# Designing a minibinder against YciH

The target is the bacterial stress response translation initiation inhibitor YciH.

Target sequence: MAKKGNSESRPVYCSEQGRLCPECGFAVGQCRCKDLRQSMVTTTDGIVRISYETKGRKGKGVTVVRNIPGDSAALKAITKKMKQLCGSGGVVKENAVEIQGDQRERLIPWLQQQGWTVKRVGG

Starting binder: PSDETIDLIIEEMYEAYLELRGEAEDKYLTEDQFAWAFDRFLDEVLEKYGDDFEAFKNEIVEMFLENDWLKPSAVKKFEDYVKEIYEKYINQ

Structure prediction before any mutation:
Amino acid sequence: MAKKGNSESRPVYCSEQGRLCPECGFAVGQCRCKDLRQSMVTTTDGIVRISYETKGRKGKGVTVVRNIPGDSAALKAITKKMKQLCGSGGVVKENAVEIQGDQRERLIPWLQQQGWTVKRVGG
Amino acid sequence: PSDETIDLIIEEMYEAYLELRGEAEDKYLTEDQFAWAFDRFLDEVLEKYGDDFEAFKNEIVEMFLENDWLKPSAVKKFEDYVKEIYEKYINQ
């Protein structure tokens, strides 16, 4: 029976950029994922899902929008506009956008205007 | 960590955000907006990686970069802030 320890001690050879992309292994500034011209309409079914969640230590709600198509730059631009539209804080988390408060009524028409099918999820 | 300690961590992370976000984009987050957004991520990262500084650091750096809270050229300096905050409030 072979026992494997966690060999996670990676030497921190600082590339000039500091961090490596977990998917392609290059520095963040040379990330291969940015150079890949994947289909703009990705492998998703094109359905953007929006929900409202109450999570966190203060019980405040957050609107979560998932499955927005596009790369990281497109998602950041969309998130910026959504925060501006709602006048609220918000963040990107992988393929989801989280906007402070219950912003579903304001966001749904805007997301549909972008050409996406939008479905409410949850409650 | 207690709610008071988490609030202190968030305050210090906000100061780092203000210093290291780079050039003034149109709009920076207010402290309330930053705290609202970062609180969720901090809670998750502490739950998963509170006793693993390298993982904690990598997650925090990644979320800052993903949200344009940190310019890539400032990553090394930001990691120093994260280490100081971790040692001060998390790893006693």

All structures and changes in binding described here are computational predictions, not measurements.

## The binder's helices and loops

The first variant places A37V and D39F in helix 2 of the binder, and predicted binding is reduced. Both mutations add hydrophobic bulk, and D39F also removes a negative charge. Neither the start nor the variant settles into a reliable pose on the target, so no contact explains the result. The starting sequence remains the working design.

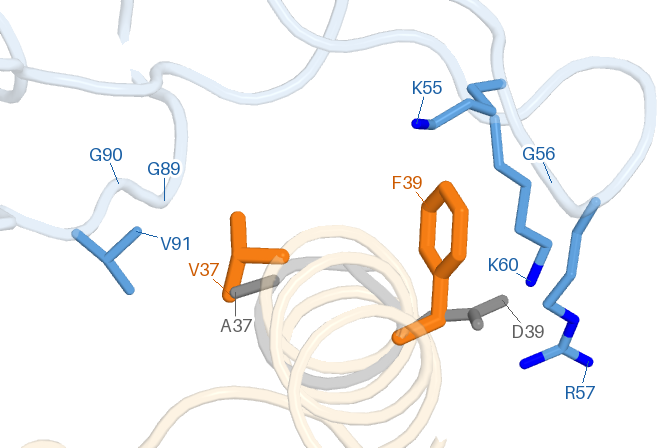
D39F and A37V near target R57, G90 and V91, with the old binder laid onto the new pose, old side chains in gray, new ones in orange and target residues in blue. Here and below, any dashes link polar atoms that lie close in one sampled model; the description keeps to bonds found in a majority of the models.

With D26E in a binder loop and K76S in helix 4, predicted binding is essentially unchanged. One mutation lengthens an acidic side chain and the other trades a long basic one for a small hydroxyl. The pose stays uncertain, and neither is kept.

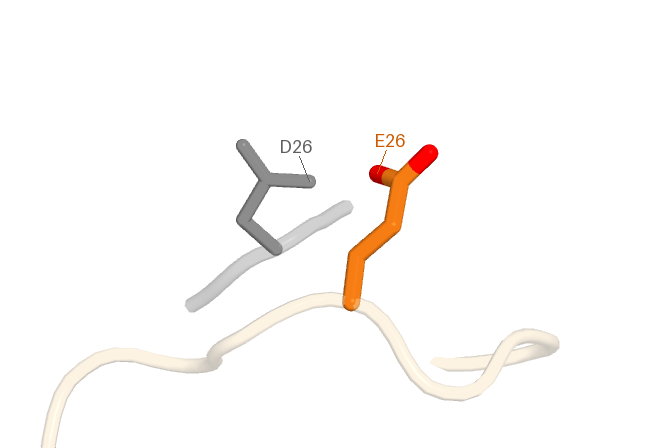
D26E, with the old binder laid onto the new pose and no target residue near enough to draw.

Combining F41M in helix 2 with D68L in the loop after helix 3 makes computed binding go down. A flexible chain replaces an aromatic ring, and a hydrocarbon replaces a carboxylate. Without a dependable pose, the loss cannot be traced to either.

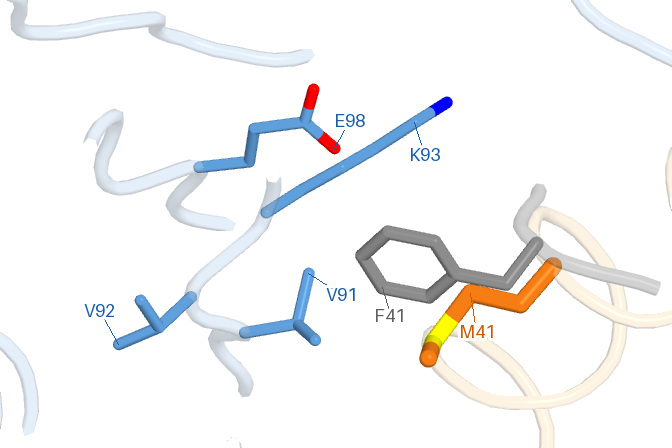
F41M beside target V91, V92, K93 and E98.

V61T in helix 3, paired with D68F, is computed to be unfavorable. Both variants that make binder position 68 hydrophobic thus fare poorly, though each carries a second mutation and neither docks convincingly.

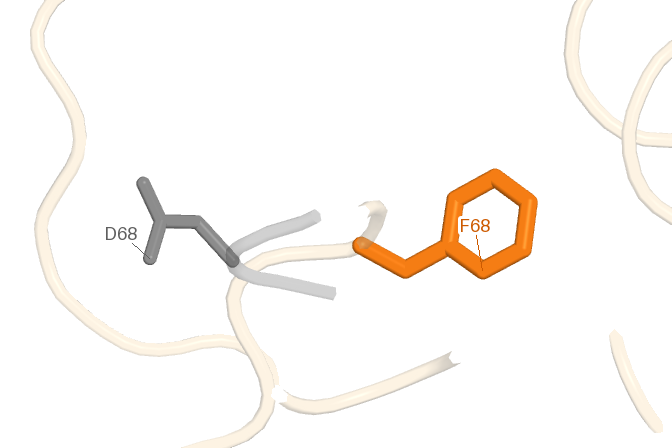
D68F, with the old binder laid onto the new pose and no target residue within drawing range.

For E62D and N67L, both in helix 3, predicted binding is weaker. The first shortens an acid, and the second removes an amide able to form hydrogen bonds. The binder's placement is still too uncertain to show whether either property matters.

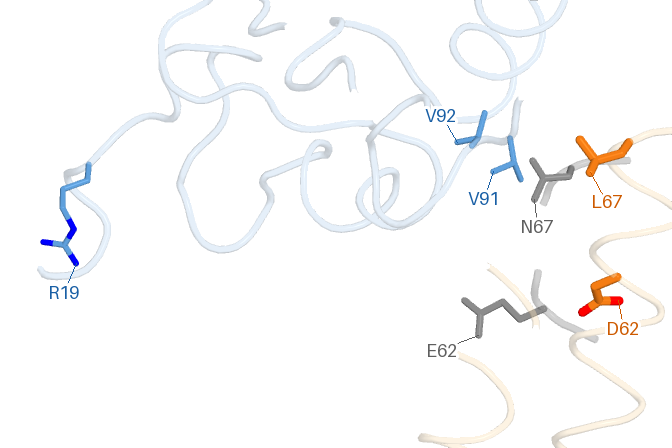
N67L and E62D with target R19, V91 and V92.

A37V returns alongside N67Q, and predicted binding is reduced. Glutamine keeps the amide at binder position 67 but holds it farther out. Valine at 37 now appears in two unsuccessful variants, a tentative pattern since neither has a trustworthy pose.

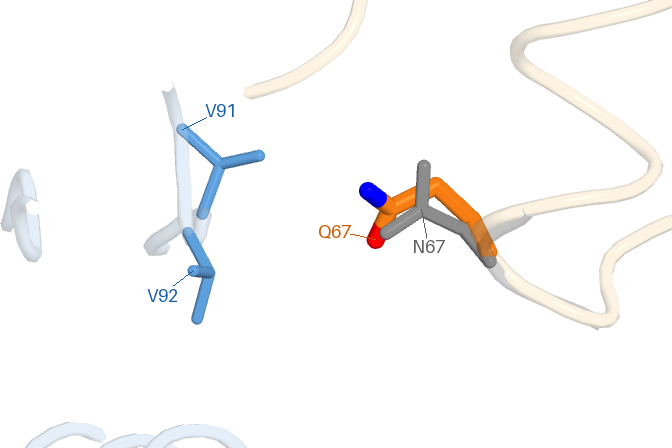
N67Q near target V91 and V92, with the old binder laid onto the new pose.

E44D in helix 2 and V75T in helix 4 leave computed binding about level. The first preserves charge and the second roughly preserves shape. No clear interface emerges, and the working design is still the starting sequence.

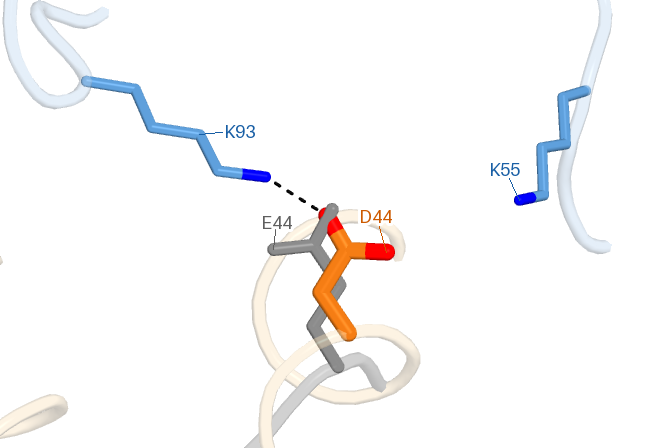
E44D with target K55 and K93.

## Around target L36 and V91 to K93

The next variant combines A37G in helix 2 with E62I in helix 3, and predicted binding is improved. The binder now adopts a credible pose, in which G37 grazes target V91 and I62 packs against L36 on a target helix. Removing a methyl group may let helix 2 approach the target's strand, while isoleucine should suit a leucine neighbor better than glutamate does. Their separate effects are unknown, and both enter the working design.

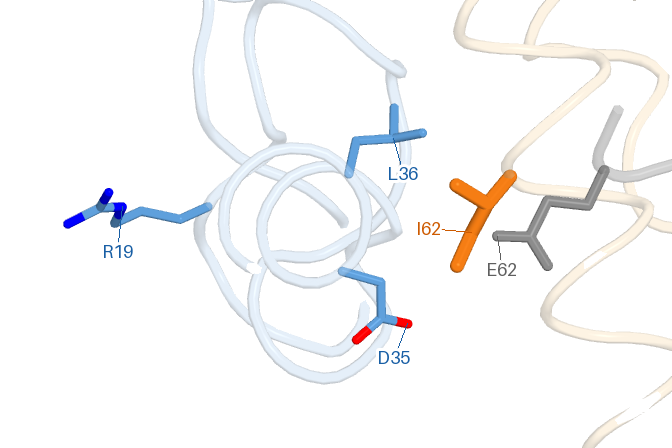
E62I with target R19, D35 and L36.

Adding K57R and M63F to helix 3 makes predicted binding stronger. Binder position 57 has no consistent target contact with either side chain. At position 63, methionine packs on target V91, whereas phenylalanine reaches both V91 and K93. Lysine has a long hydrocarbon stem, so a ring can plausibly rest on it as well as on a valine. This is the likelier source of the gain, although it is not tested alone. Binder R40 loses its packing against target V62, but both mutations are carried forward.

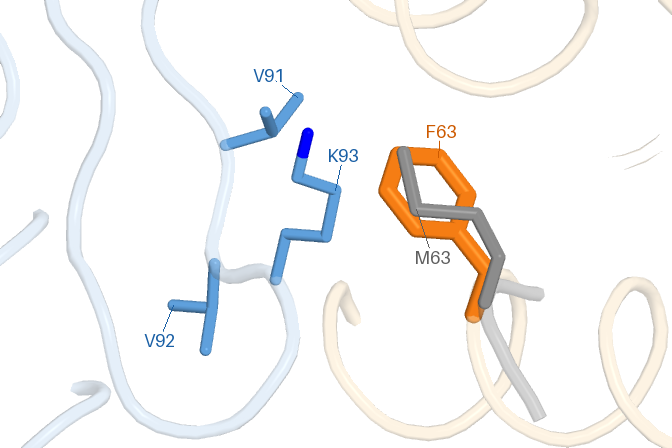
M63F beside target V91, V92 and K93.

When W36S is made alone in helix 2, computed binding goes down sharply. Binder W36 lies against target G89, G90, I99 and Q100, and with serine in its place the complex no longer has a reliable pose. Glycines leave the target's backbone exposed, offering a surface that a broad, flat indole can cover and serine presumably cannot. The tryptophan stays.

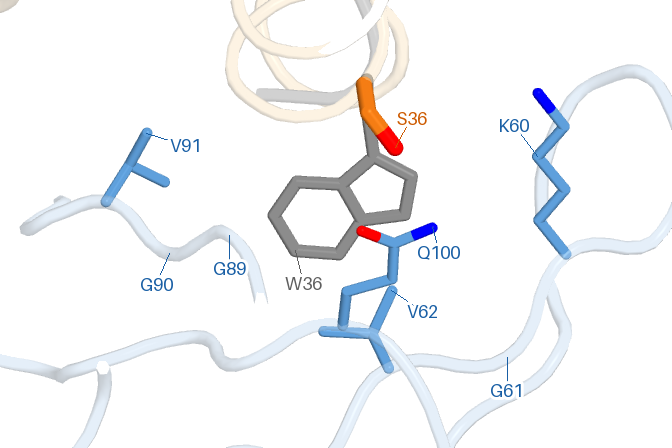
W36S near target V62, G89, G90 and Q100, with the variant laid onto the earlier design's pose.

The single mutation I62Q in helix 3 is computed to be unfavorable. In the current working design, binder I62 has no persistent target contact, and glutamine makes none either. The pose nevertheless shifts: the backbone hydrogen bond between binder L65 and target K76 disappears, as does the packing of binder N67 on target V92. Isoleucine may help position helix 3, but its direct contacts do not explain the result. I62 is retained.

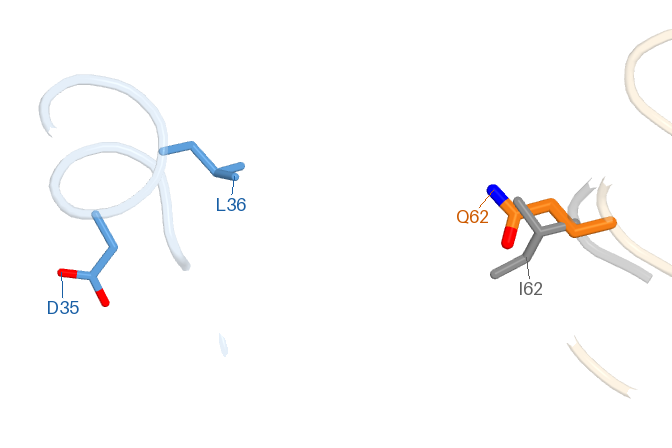
I62Q with target D35 and L36.

With E66M, also in helix 3, predicted binding is improved. The glutamate only brushes target K76, V92, K93 and E94, while methionine packs against V92 and K93 in a shifted pose. The site appears to reward a flexible nonpolar chain more than an acid, despite the nearby lysines. The gain comes even though binder E44 moves close to the similarly charged target E98. M66 joins the working design.

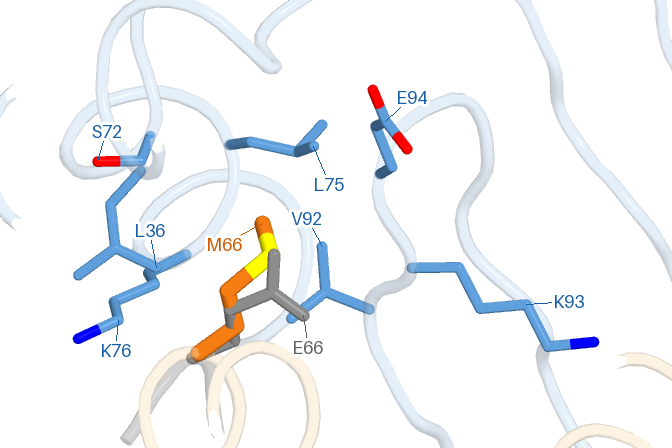
E66M among target S72, K76, V92, K93 and E94.

## Helix 1 and the target's R57 loop

D7G and I10V trim two side chains in helix 1, and predicted binding is weaker. Binder D7 forms a salt bridge with target R57 and I10 touches it lightly, but neither replacement holds a contact. As the pose shifts, binder D3 loses its salt bridge and backbone hydrogen bond to that arginine, and I6 loses its packing there. These contacts seem to depend on one another, and glycine may also loosen the helix. Both mutations are discarded.

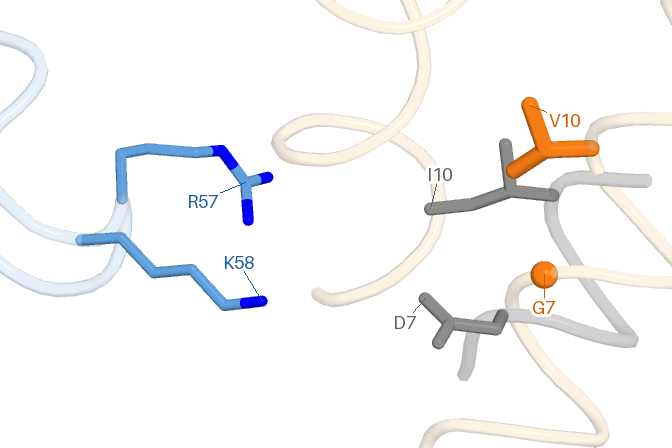
D7G and I10V near target R57 and K58.

Pairing D7W with I62Y in helix 3 also makes computed binding go down. Tryptophan gives up the salt bridge to target R57 without finding a partner. Binder I62, which packs on target L36 in this working design, becomes a tyrosine that only skims target S72. Binder D43 gains a salt bridge to target R57, but D3 loses its backbone hydrogen bond there, and F41 and F63 both leave target K93. Either mutation could be responsible, and the working design keeps D7 and I62.

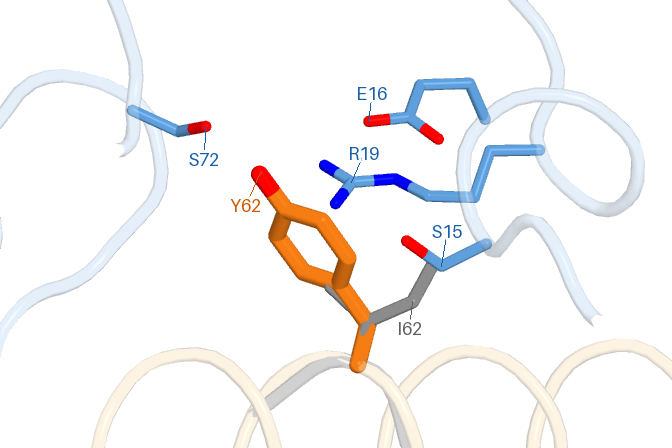
I62Y with target S15, E16, R19 and S72, the old binder laid onto the new pose.

## Helices 2 and 3 against the target's strands

For W36T in helix 2 with N58Q in helix 3, predicted binding is reduced. Binder W36 spans target V62, G89, G90, I99 and Q100, whereas threonine retains only Q100, and the pose moves. Position 58 makes glancing contact with target R32 either way. Taken with the serine variant, this suggests that a small hydroxyl side chain cannot replace the indole's surface. Neither mutation is adopted.

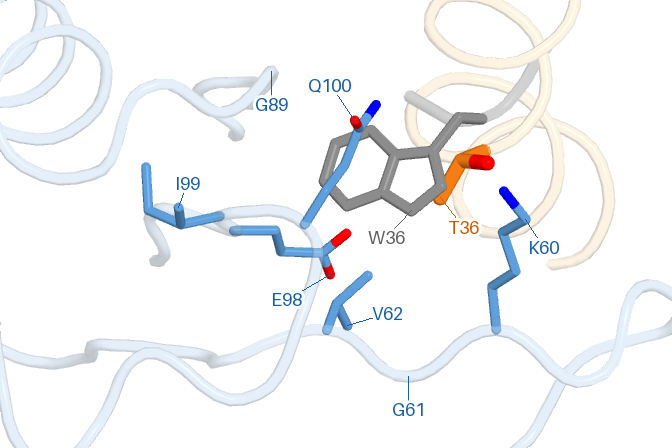
W36T beside target V62, G89, I99 and Q100.

M66T and N67Q change neighbors in helix 3, and predicted binding is much weaker. Like asparagine, glutamine at 67 packs on target V91 and V92 and hydrogen bonds to the V92 backbone. Threonine at 66 keeps V92 but loses K93, and binder F63 lets go of K93 too. The contacts point toward the shorter threonine, although N67Q appeared in an earlier unsuccessful pair and cannot be cleared. M66 and N67 remain.

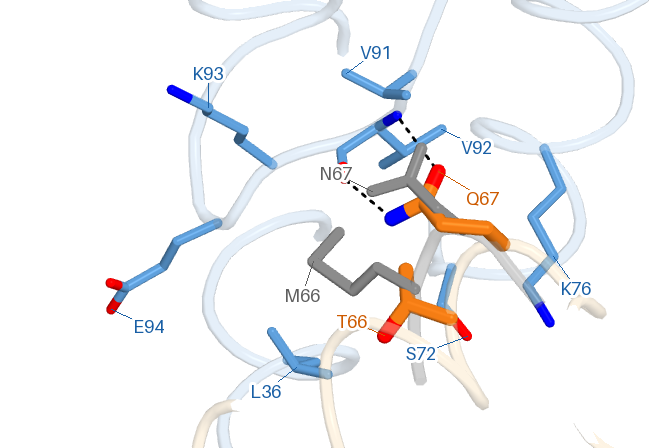
M66T and N67Q with target K76, V91, V92 and K93.

F41A in helix 2, together with A55L in helix 3, is computed to be favorable. Alanine still packs on target K93, and binder position 55 has no steady target contact before or after. The differences lie elsewhere: binder K48 gains a salt bridge with target E94, and M66 now packs on target K76. The like-charge pairings of binder E44 with target E98 and binder E59 with target E94 vanish, though E44 now approaches E94. Removing the ring may let the helices settle more comfortably, and leucine may stabilize the binder itself. Both enter the working design without separate credit.

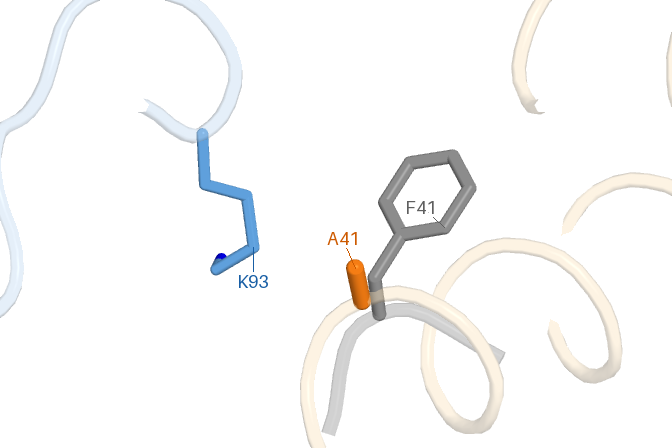
F41A beside target K93.

With F63V and M66W in helix 3, computed binding goes down steeply. Valine loses the packing that binder F63 has on target V91 and K93. Tryptophan at 66 keeps V92 but exchanges target S72 and K76 for L36, M40, K93 and E94. The pose shifts, costing the backbone hydrogen bond from binder D3 to target R57, the salt bridge from binder R40 to target E53, and the packing of A41 on target K93. A large side chain can evidently find new neighbors while the wider interface deteriorates, though the two mutations cannot be separated. Both are rejected.

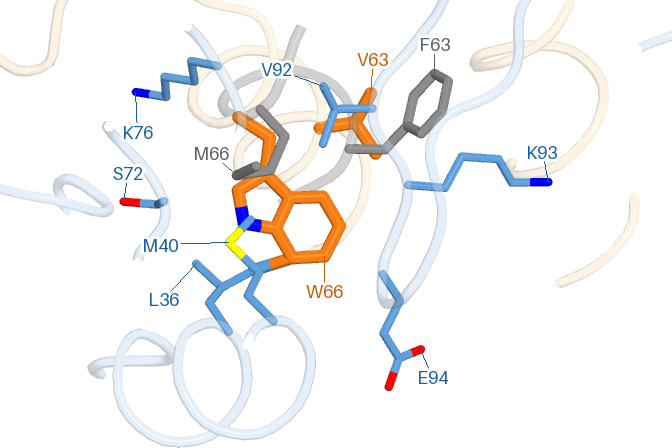
M66W and F63V with target L36, M40, V92, K93 and E94.

## The complete interface

The best design carries A37G, F41A, A55L, K57R, E62I, M63F and E66M. Its predicted binding is far stronger than that of the start, and its interface is modelled with confidence.

Final binder: PSDETIDLIIEEMYEAYLELRGEAEDKYLTEDQFAWGFDRALDEVLEKYGDDFELFRNEIVIFFLMNDWLKPSAVKKFEDYVKEIYEKYINQ

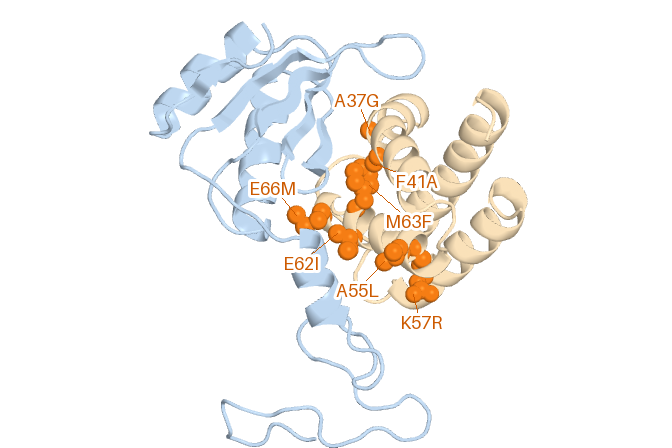
The whole final complex, with the target in pale blue, the binder in pale orange and side chains that differ from the start as orange spheres.

The predictions favor broad nonpolar coverage of the target from G89 to K93. Binder W36 is the best-supported anchor, laying a large aromatic surface over target G89, G90, V62, I99 and Q100. An aromatic F63 rests on target V91 and K93, with W69 also packing on V91. A long, flexible M66 connects target V92 with S72 and K76, and the amide of N67 suits a site where the V92 backbone offers a hydrogen bond. Small residues at binder 37 and 41 are favored, though only as members of pairs, and isoleucine is preferred at 62 despite its intermittent contact.

Around this core, the models favor complementary charges. Binder D3, D7 and D39 pair with target R57, against which I6 packs. Binder R40 pairs with target E53 and E98, E44 with K93, and K48 with E94. Target K76 receives a salt bridge from binder D68 and a backbone hydrogen bond from L65. Most of these are features of the final model and are never tested in isolation.

The predictions argue most firmly against shrinking binder W36 or replacing I62 with glutamine. With the caution due to paired mutations, they also disfavor removing the acid at 7, shrinking F63, and substituting either short threonine or bulky tryptophan for M66.